# Notes on a nanobody against an archaeal helix-turn-helix domain

The surface covered by this binder is a helical face with mixed chemistry. A long helix near the target's C-terminus offers a greasy strip, and around it lie tyrosines, acidic side chains and a short arginine-bearing loop. The target is an HTH iclR-type domain-containing protein from Halobacteria, and the sequence used may be only one domain of it. Domains of this family are best known from DNA-binding transcription regulators. The structures and binding outcomes described here are all computed; none has been measured.

Target sequence: MTEQPTHQTAVETDHYAEEAPLTYLFGDSARVKIIGAFISERGRDISVSEVSRLAGVARSTVYNNIDTLERLDVIKHTRDIEGGHSPLYQFNDDSELGELLYRLEGVSLQKLIDEDYLG

Starting binder, a nanobody: QVQLVESGGGSVQAGGSLRLSCAASGSISYGYVVGWFRQAPGKEREGVAALFIQPGVTYYADSVKGRFTVSLDNAKNTVYLQMNSLKPEDTALYYCAAKRYSYKGVLLPEEYAYWGQGTQVTVSA

In silico complex, binder last:
Amino acid sequence: MTEQPTHQTAVETDHYAEEAPLTYLFGDSARVKIIGAFISERGRDISVSEVSRLAGVARSTVYNNIDTLERLDVIKHTRDIEGGHSPLYQFNDDSELGELLYRLEGVSLQKLIDEDYLG
Amino acid sequence: QVQLVESGGGSVQAGGSLRLSCAASGSISYGYVVGWFRQAPGKEREGVAALFIQPGVTYYADSVKGRFTVSLDNAKNTVYLQMNSLKPEDTALYYCAAKRYSYKGVLLPEEYAYWGQGTQVTVSA
Repeated sequence: MTEQPTHQTAVETDHYAEEAPLTYLFGDSARVKIIGAFISERGRDISVSEVSRLAGVARSTVYNNIDTLERLDVIKHTRDIEGGHSPLYQFNDDSELGELLYRLEGVSLQKLIDEDYLG
Repeated sequence: QVQLVESGGGSVQAGGSLRLSCAASGSISYGYVVGWFRQAPGKEREGVAALFIQPGVTYYADSVKGRFTVSLDNAKNTVYLQMNSLKPEDTALYYCAAKRYSYKGVLLPEEYAYWGQGTQVTVSA
């Protein structure tokens, strides 16, 4: 009986963005990685700190990108916590840009999986 | 921390169907890949199917394409494996597993960090 891999070969590397499908299309700019982080957390309200961790970019870099992404309806402000001092955001898949980015992520991901499987 | 519990295993005649469930505790509906694996006696554990919770992409081993379908019920935090047109060679202990998002090694057991206990599927000729 083989032991289950409960140990660290599948360690918690939180930098999802280093393998985000959209970076293979557009390069690994901070903005592309931030978009990928929001897509991966679709349906969740997330903080700037969470985006920073998921995208592998500094908090200041997230702040520098949030306004534009919100103005383009790629993300939306959903609510605040701690008395309005901690804004939360969510990927906006109700907008045309959000919808198209979500589909592009999926198609890109499928291609990457297929190529990895074939070697 | 993610805990996974499979259910739905059983015995069925060839050509029949079963639906396996993988109930998750914790938040696996985002940023995770859920994989289904199986192990027949004397064989290595093999990947059967994978579901990327976001953006909802699925991938299947060639041996099950067209017969098996993975789906998610987000409200119940449960992933399903619908197995149709079952064959005796599908007989195995079936596991669900989860890993953090990565397109690499989606059917490789060593890439998965969290595992359920397994549920037996037996398909008689």

Numbering runs sequentially along each chain, so it does not follow antibody schemes. In the starting model, CDR2 lies along the target's C-terminal helix, with F52, P55, V57 and Y59 facing target residues from Y102 to Y117. CDR1 sits by target S40 to R44. CDR3 reaches target Y16, E19, Y24 and D116. Each mutant below changes the template, meaning the best design so far, and a substitution is carried forward only if it is predicted to improve binding.

## 1. Y103I

The sequence containing Y103I is predicted to bind the target more loosely, so the template keeps Y103. This CDR3 tyrosine hydrogen-bonds to target Y24 and packs against Y24, L112 and D116. Isoleucine keeps contact with Y24 and meets E19 and L118, but it has no polar group to replace the hydrogen bond. That loss is a likely reason for the result. The binder also shifts, and P55 loses its backbone hydrogen bond to Y102.

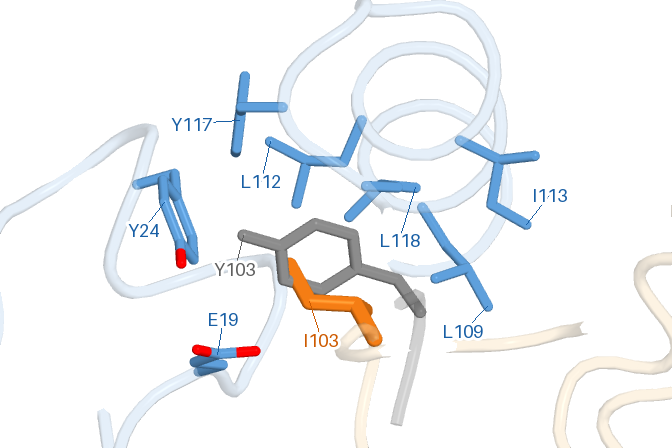
Close-up of Y103I, with the old side chain in gray, the new one in orange and target residues, including Y24, L112 and L118, in blue. Here and below, any dashes link polar atoms that lie close in one sampled model; a bond that most other predictions lack is treated as absent in the text.

## 2. I53G

The I53G variant is modelled as a weaker binder than the template, and I53 stays. In CDR2, I53 makes only marginal contact with target Y102, and G53 makes no lasting contact at all. So little direct contact is lost that the interface does not really explain the drop. One possibility is that glycine makes the loop more flexible.

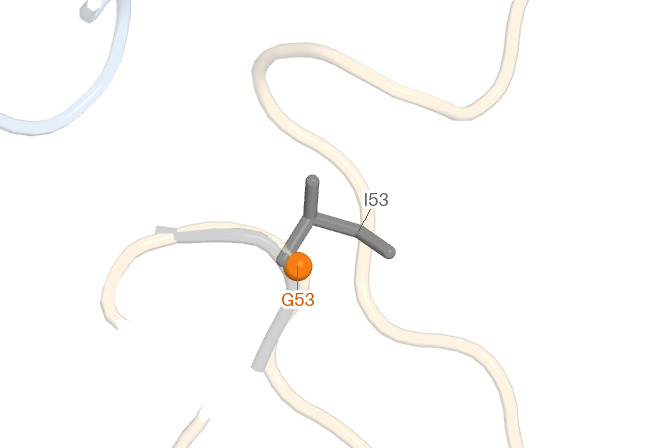
Close-up of I53G, where no target residue lies near enough to be drawn.

## 3. A113I

With A113I, the predicted affinity of the binder for the target stays where it was, and the template is unchanged. Position 113 is late in CDR3. Neither the alanine nor the larger isoleucine holds a steady contact with the target, which fits the flat result: extra greasy bulk has little to act on here.

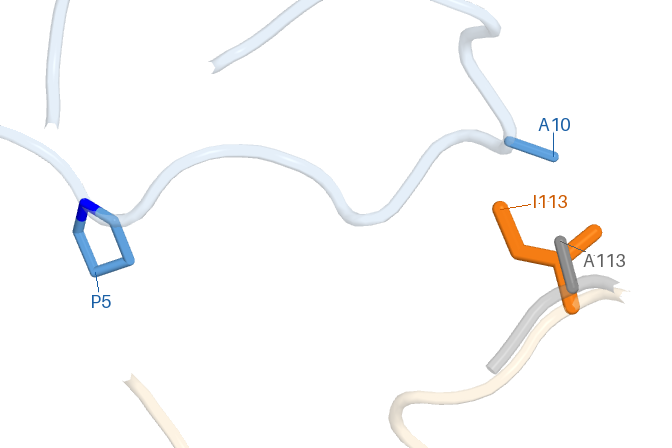
Close-up of A113I, with target residues P5 and A10.

## 4. Y59G

The sequence containing Y59G is expected to bind the target more loosely, so Y59 is retained. This CDR2 tyrosine packs on target I113 and Y117, while glycine only grazes I113 and L118. The binder moves, and new contacts appear: V57 and the backbone of T58 both reach Q110, and V106 reaches L118. Q54 and P55, however, lose hydrogen bonds to Y102. The missing aromatic side chain probably accounts for much of the decline.

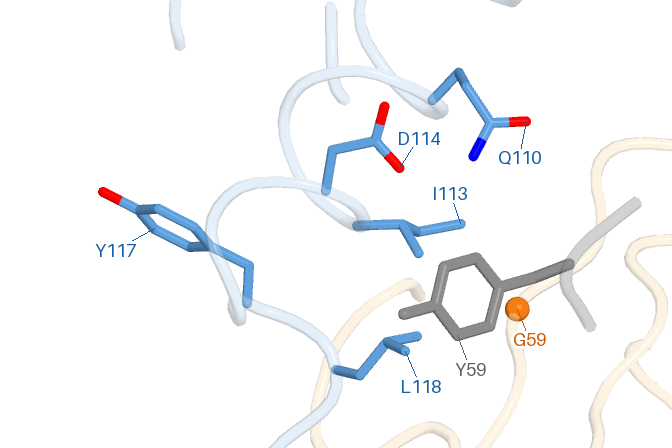
Close-up of Y59G, with target residues Q110, I113, D114, Y117 and L118.

## 5. Y30R

The Y30R variant is predicted to be no different from the template in binding, and Y30 remains. In CDR1, Y30 lies over target E41, R42, G43 and R44. Arginine packs on S40, E41 and R44 and hydrogen-bonds to the backbone of R42. A plausible reading is that its attraction to acidic E41 is offset by the positive charges of R42 and R44.

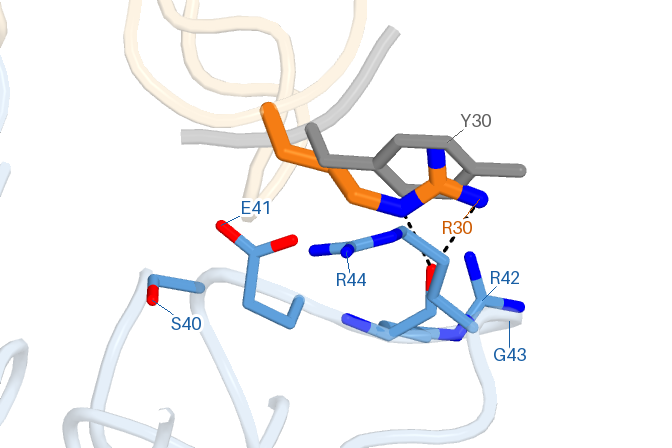
Close-up of Y30R, with target residues S40, E41, R42, G43 and R44.

## 6. G56S

With G56S, the computed affinity of the binder for the target stays where it was, and the template keeps G56. This CDR2 glycine barely meets target Y102. In the mutant, the backbone of S56 hydrogen-bonds to Y102, while the backbone of P55 gives up its own hydrogen bond to the same residue. One bond seems to stand in for the other, which would explain the even result.

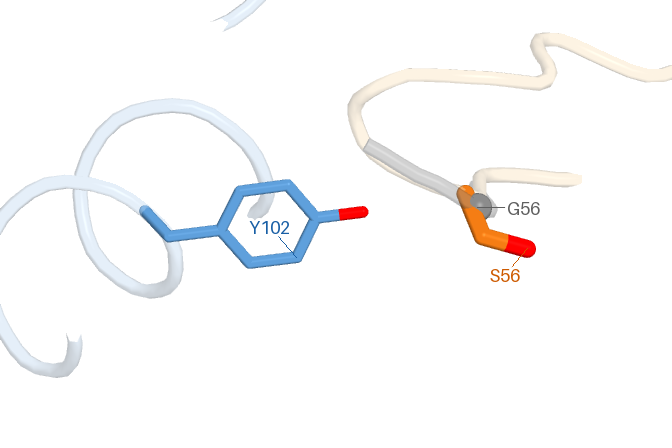
Close-up of G56S, with target residue Y102.

## 7. G31R

The sequence containing G31R is predicted to bind the target more tightly, and R31 joins the template. In CDR1, G31 offers only a backbone-to-backbone hydrogen bond with target S40. Arginine gives that up, forms a salt bridge with D14 and packs on L54, while neighbouring Y30 now also touches S40. The likely gain is a positive charge placed among acidic target residues.

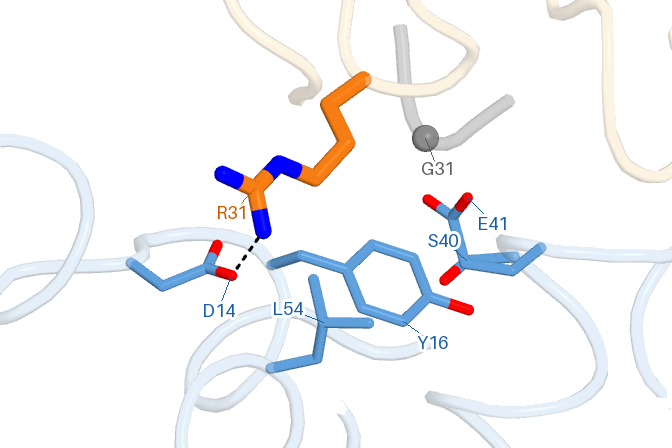
Close-up of G31R, with target residues D14, Y16, S40, E41 and L54.

## 8. Y30G

The Y30G variant is modelled as a stronger binder than the template, so G30 is carried forward alongside R31. The tyrosine packs on target S40, E41 and R44. Glycine drops all of that side-chain contact and instead forms a backbone-to-backbone hydrogen bond with S40. This suggests that a close approach of the backbone can be worth more here than a bulky ring.

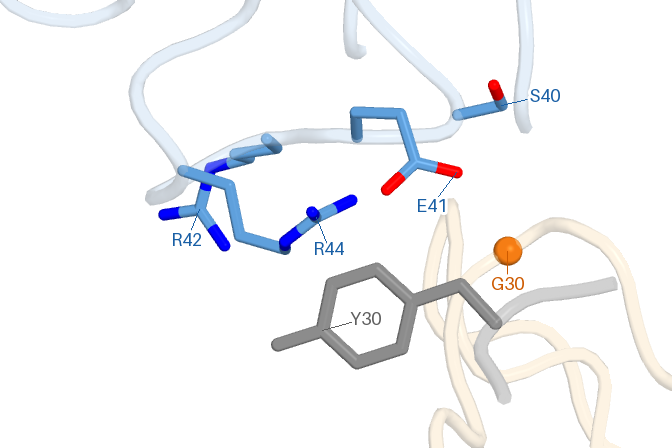
Close-up of Y30G, with target residues S40, E41, R42 and R44.

## 9. K104H

With K104H, the predicted affinity of the binder for the target rises, and H104 enters the template. In the current model, the CDR3 lysine packs on target D116. Histidine keeps that packing and adds a hydrogen bond to D116, a reasonable match between a polar ring and an acid. Other contacts move too. R31 exchanges a salt bridge with E41 for one with D14 and hydrogen-bonds to the backbone of L54, and Y101 hydrogen-bonds to the backbone of E19. L107 loses its packing on Y117. How much each change contributes cannot be separated.

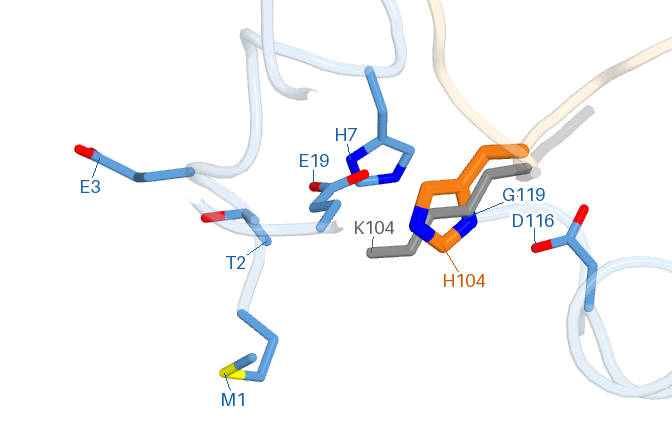
Close-up of K104H, with nearby target residues including E19 and D116.

## 10. A113R

The sequence containing A113R is predicted to bind the target with unchanged tightness, and A113 stays. Alanine just brushes target A10 and E12, and arginine packs on T6 instead. The new side chain makes no salt bridge, so its charge appears to find no useful partner.

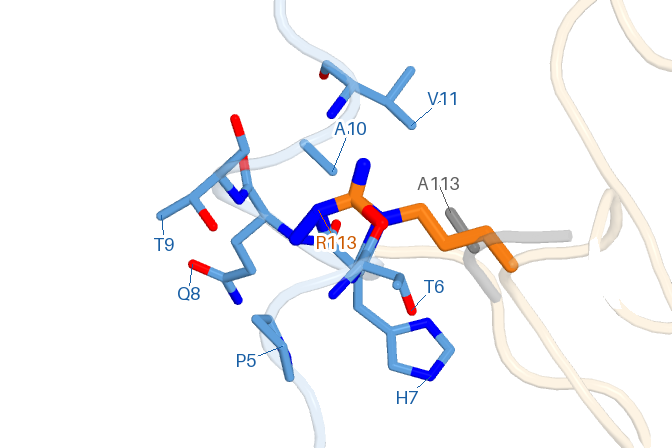
Close-up of A113R, with target residues from P5 to V11, including T6.

## 11. Y101R

The Y101R variant is expected to be a weaker binder than the template, which keeps Y101. This CDR3 tyrosine packs on target Y16, E19 and L109 and hydrogen-bonds to the backbone of E19. Arginine holds on to Y16 and forms a salt bridge with E105, but it leaves L109. R31 is also disturbed, losing its contacts with Y16 and the backbone of L54 and coming near the target's positively charged R53. The new salt bridge probably does not repay the lost aromatic packing.

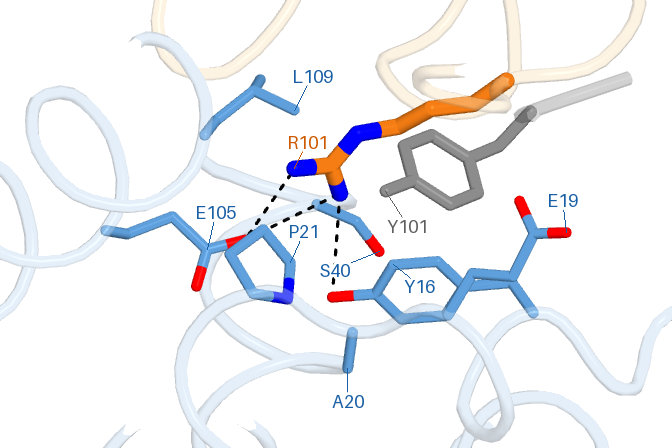
Close-up of Y101R, with target residues including Y16, E19, E105 and L109.

## 12. R100K

With R100K, the modelled affinity of the binder for the target stays where it was, and R100 remains. In CDR3, R100 forms a salt bridge with target E12 and packs on E12, T13 and D14. Lysine keeps only the packing on T13 and D14. Y101 picks up contacts with H15, while S29 loses a hydrogen bond to E41. Both side chains are positively charged, which may be what matters most beside these acids.

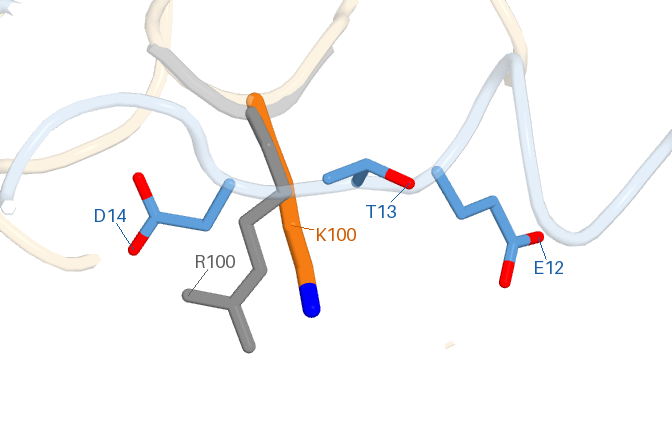
Close-up of R100K, with target residues E12, T13 and D14.

## 13. R31F

The sequence containing R31F is predicted to bind the target much more loosely, and R31 stays in the template. The arginine forms a salt bridge with target D14, packs on Y16, S40 and L54, and hydrogen-bonds to the backbone of L54. For the phenylalanine mutant, the model gives no reliable placement of the binder, so its contacts cannot be compared. Phenylalanine carries no charge to pair with D14, which is a probable part of the loss.

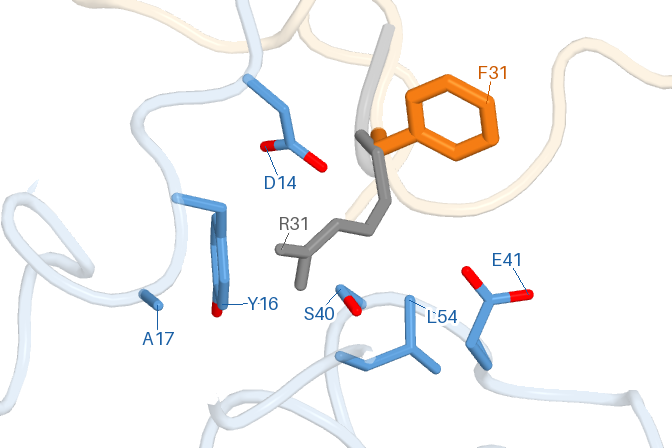
Close-up of R31F laid onto the earlier design's pose, with target residues D14, Y16, A17, S40, E41 and L54.

## 14. V57Y

The V57Y variant is modelled as a far weaker binder than the template, so V57 is kept. This CDR2 valine packs on target G106 and L109. Tyrosine touches more of the helix, reaching I39, Y102 and E105 as well, and hydrogen-bonds to the backbone of Y102. Yet the binder shifts, and CDR1 loses the hydrogen bonds from S29 to E41, from G30 to S40 and from R31 to L54. The larger ring is probably too bulky for this spot.

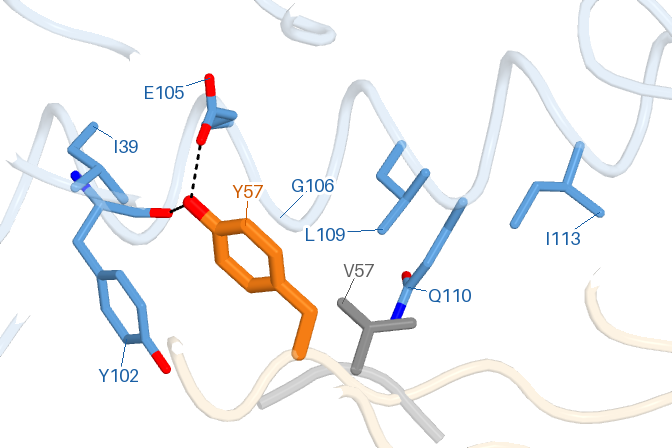
Close-up of V57Y, with target residues including I39, Y102, G106 and L109.

## 15. Y103R

With Y103R, the predicted affinity of the binder for the target falls, and Y103 stays. Arginine still hydrogen-bonds to target Y24, packs on L109 and L112, and adds a salt bridge with D116. It no longer packs on Y24, however, and both H104 and the backbone of G105 lose their contacts with D116. The new charge pair seems to come at the expense of neighbours already using the same acid.

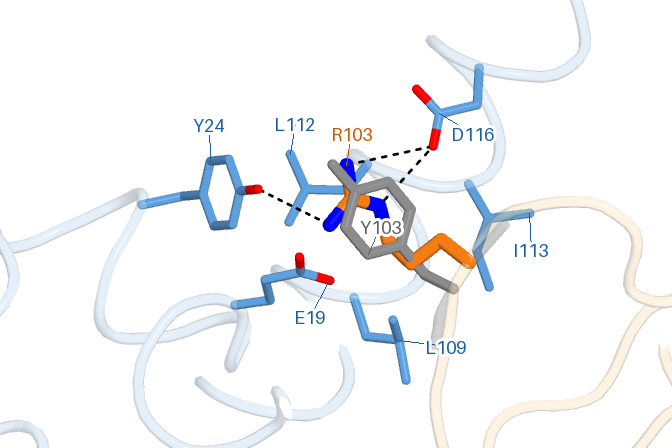
Close-up of Y103R, with target residues E19, Y24, L109, L112, I113 and D116.

## 16. S27W

The sequence containing S27W is predicted to bind the target with unchanged tightness, and the template keeps S27. This CDR1 serine hardly meets target R44, whereas tryptophan packs on it. The added contact is confined to one residue, perhaps too little to shift the balance.

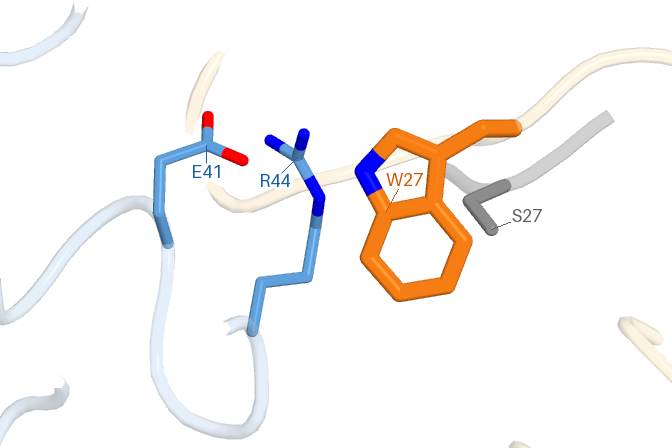
Close-up of S27W, with target residues E41 and R44.

## 17. F52L

The F52L variant is computed to be a far weaker binder than the template, and F52 is retained. Both side chains pack on target L109 and I113, so the direct contacts do not explain so large a drop. Elsewhere, S102 gains a hydrogen bond to E19, while R31 loses its packing on Y16 and its hydrogen bond to the backbone of L54. The smaller, non-aromatic leucine may simply fill the space less well.

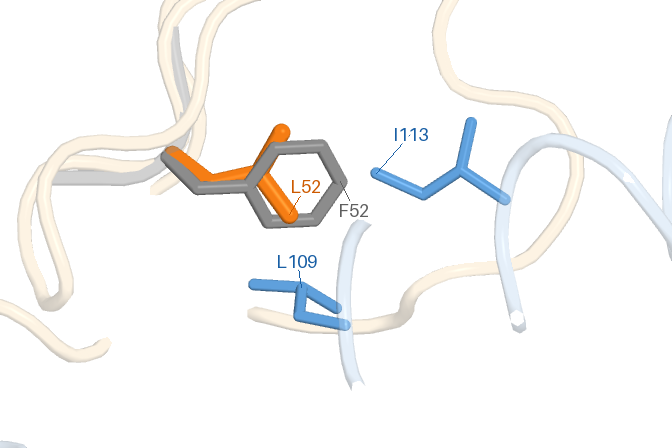
Close-up of F52L, with target residues L109 and I113.

## 18. V57D

With V57D, the predicted affinity of the binder for the target falls sharply, and V57 stays. Valine packs on target G106 and L109. The aspartate mutant has no dependable modelled position, so there are no new contacts to read. A negative charge is a poor replacement for a greasy side chain beside L109, which probably contributes.

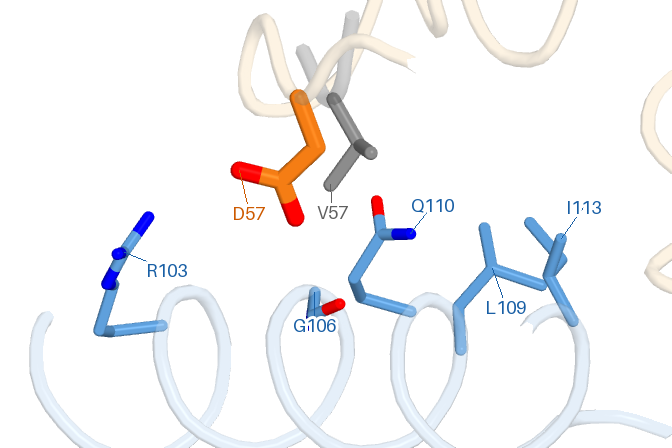
Close-up of V57D, with target residues R103, G106, L109, Q110 and I113.

## The resulting design

The best design carries G31R, Y30G and K104H, and it is predicted to bind far more tightly than the starting binder.

Final binder sequence: QVQLVESGGGSVQAGGSLRLSCAASGSISGRYVVGWFRQAPGKEREGVAALFIQPGVTYYADSVKGRFTVSLDNAKNTVYLQMNSLKPEDTALYYCAAKRYSYHGVLLPEEYAYWGQGTQVTVSA

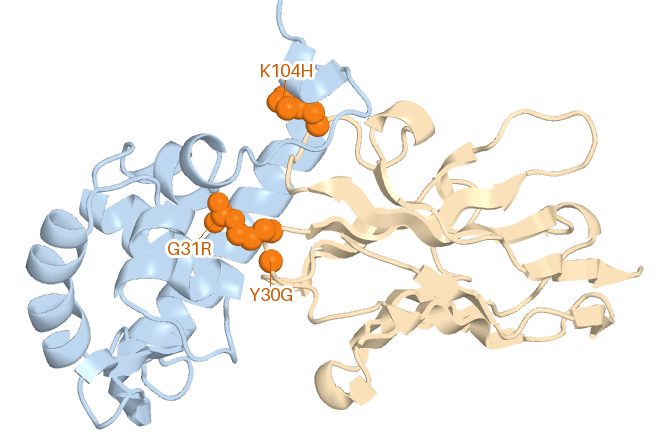
The whole final complex, with the target in pale blue, the binder in pale orange and the side chains that differ from the start as orange spheres.

## What this target wants from a binder

The predictions favor a greasy CDR2 along the C-terminal helix. Position 52 favors phenylalanine over leucine against L109 and I113, though the contacts do not show why. Position 57 favors a small, nonpolar side chain by G106 and L109; bulky tyrosine and charged aspartate both fare far worse. Position 59 favors tyrosine over glycine near I113.

In CDR1, position 31 favors arginine, which can pair with acidic D14; both glycine and phenylalanine do worse in their respective templates. Next to it, glycine at position 30 is favored once R31 is present, letting the backbone meet S40.

In CDR3, tyrosines are favored at 101, by Y16 and L109, and at 103, by Y24 and L112. Arginine at either site gains a salt bridge but still loses predicted affinity. Histidine at 104 is favored over lysine beside D116, although several contacts change with it. At 100, arginine and lysine perform alike, so a positive charge is a reasonable choice near E12 and D14.

Positions 27, 56 and 113 tolerate the substitutions tried but offer no predicted gain. Position 53 deserves more caution: glycine weakens predicted binding there despite isoleucine's slight contact. Overall, the predictions advise against trading well-packed aromatic or greasy side chains for charge, and against judging a substitution only by the number of contacts it adds.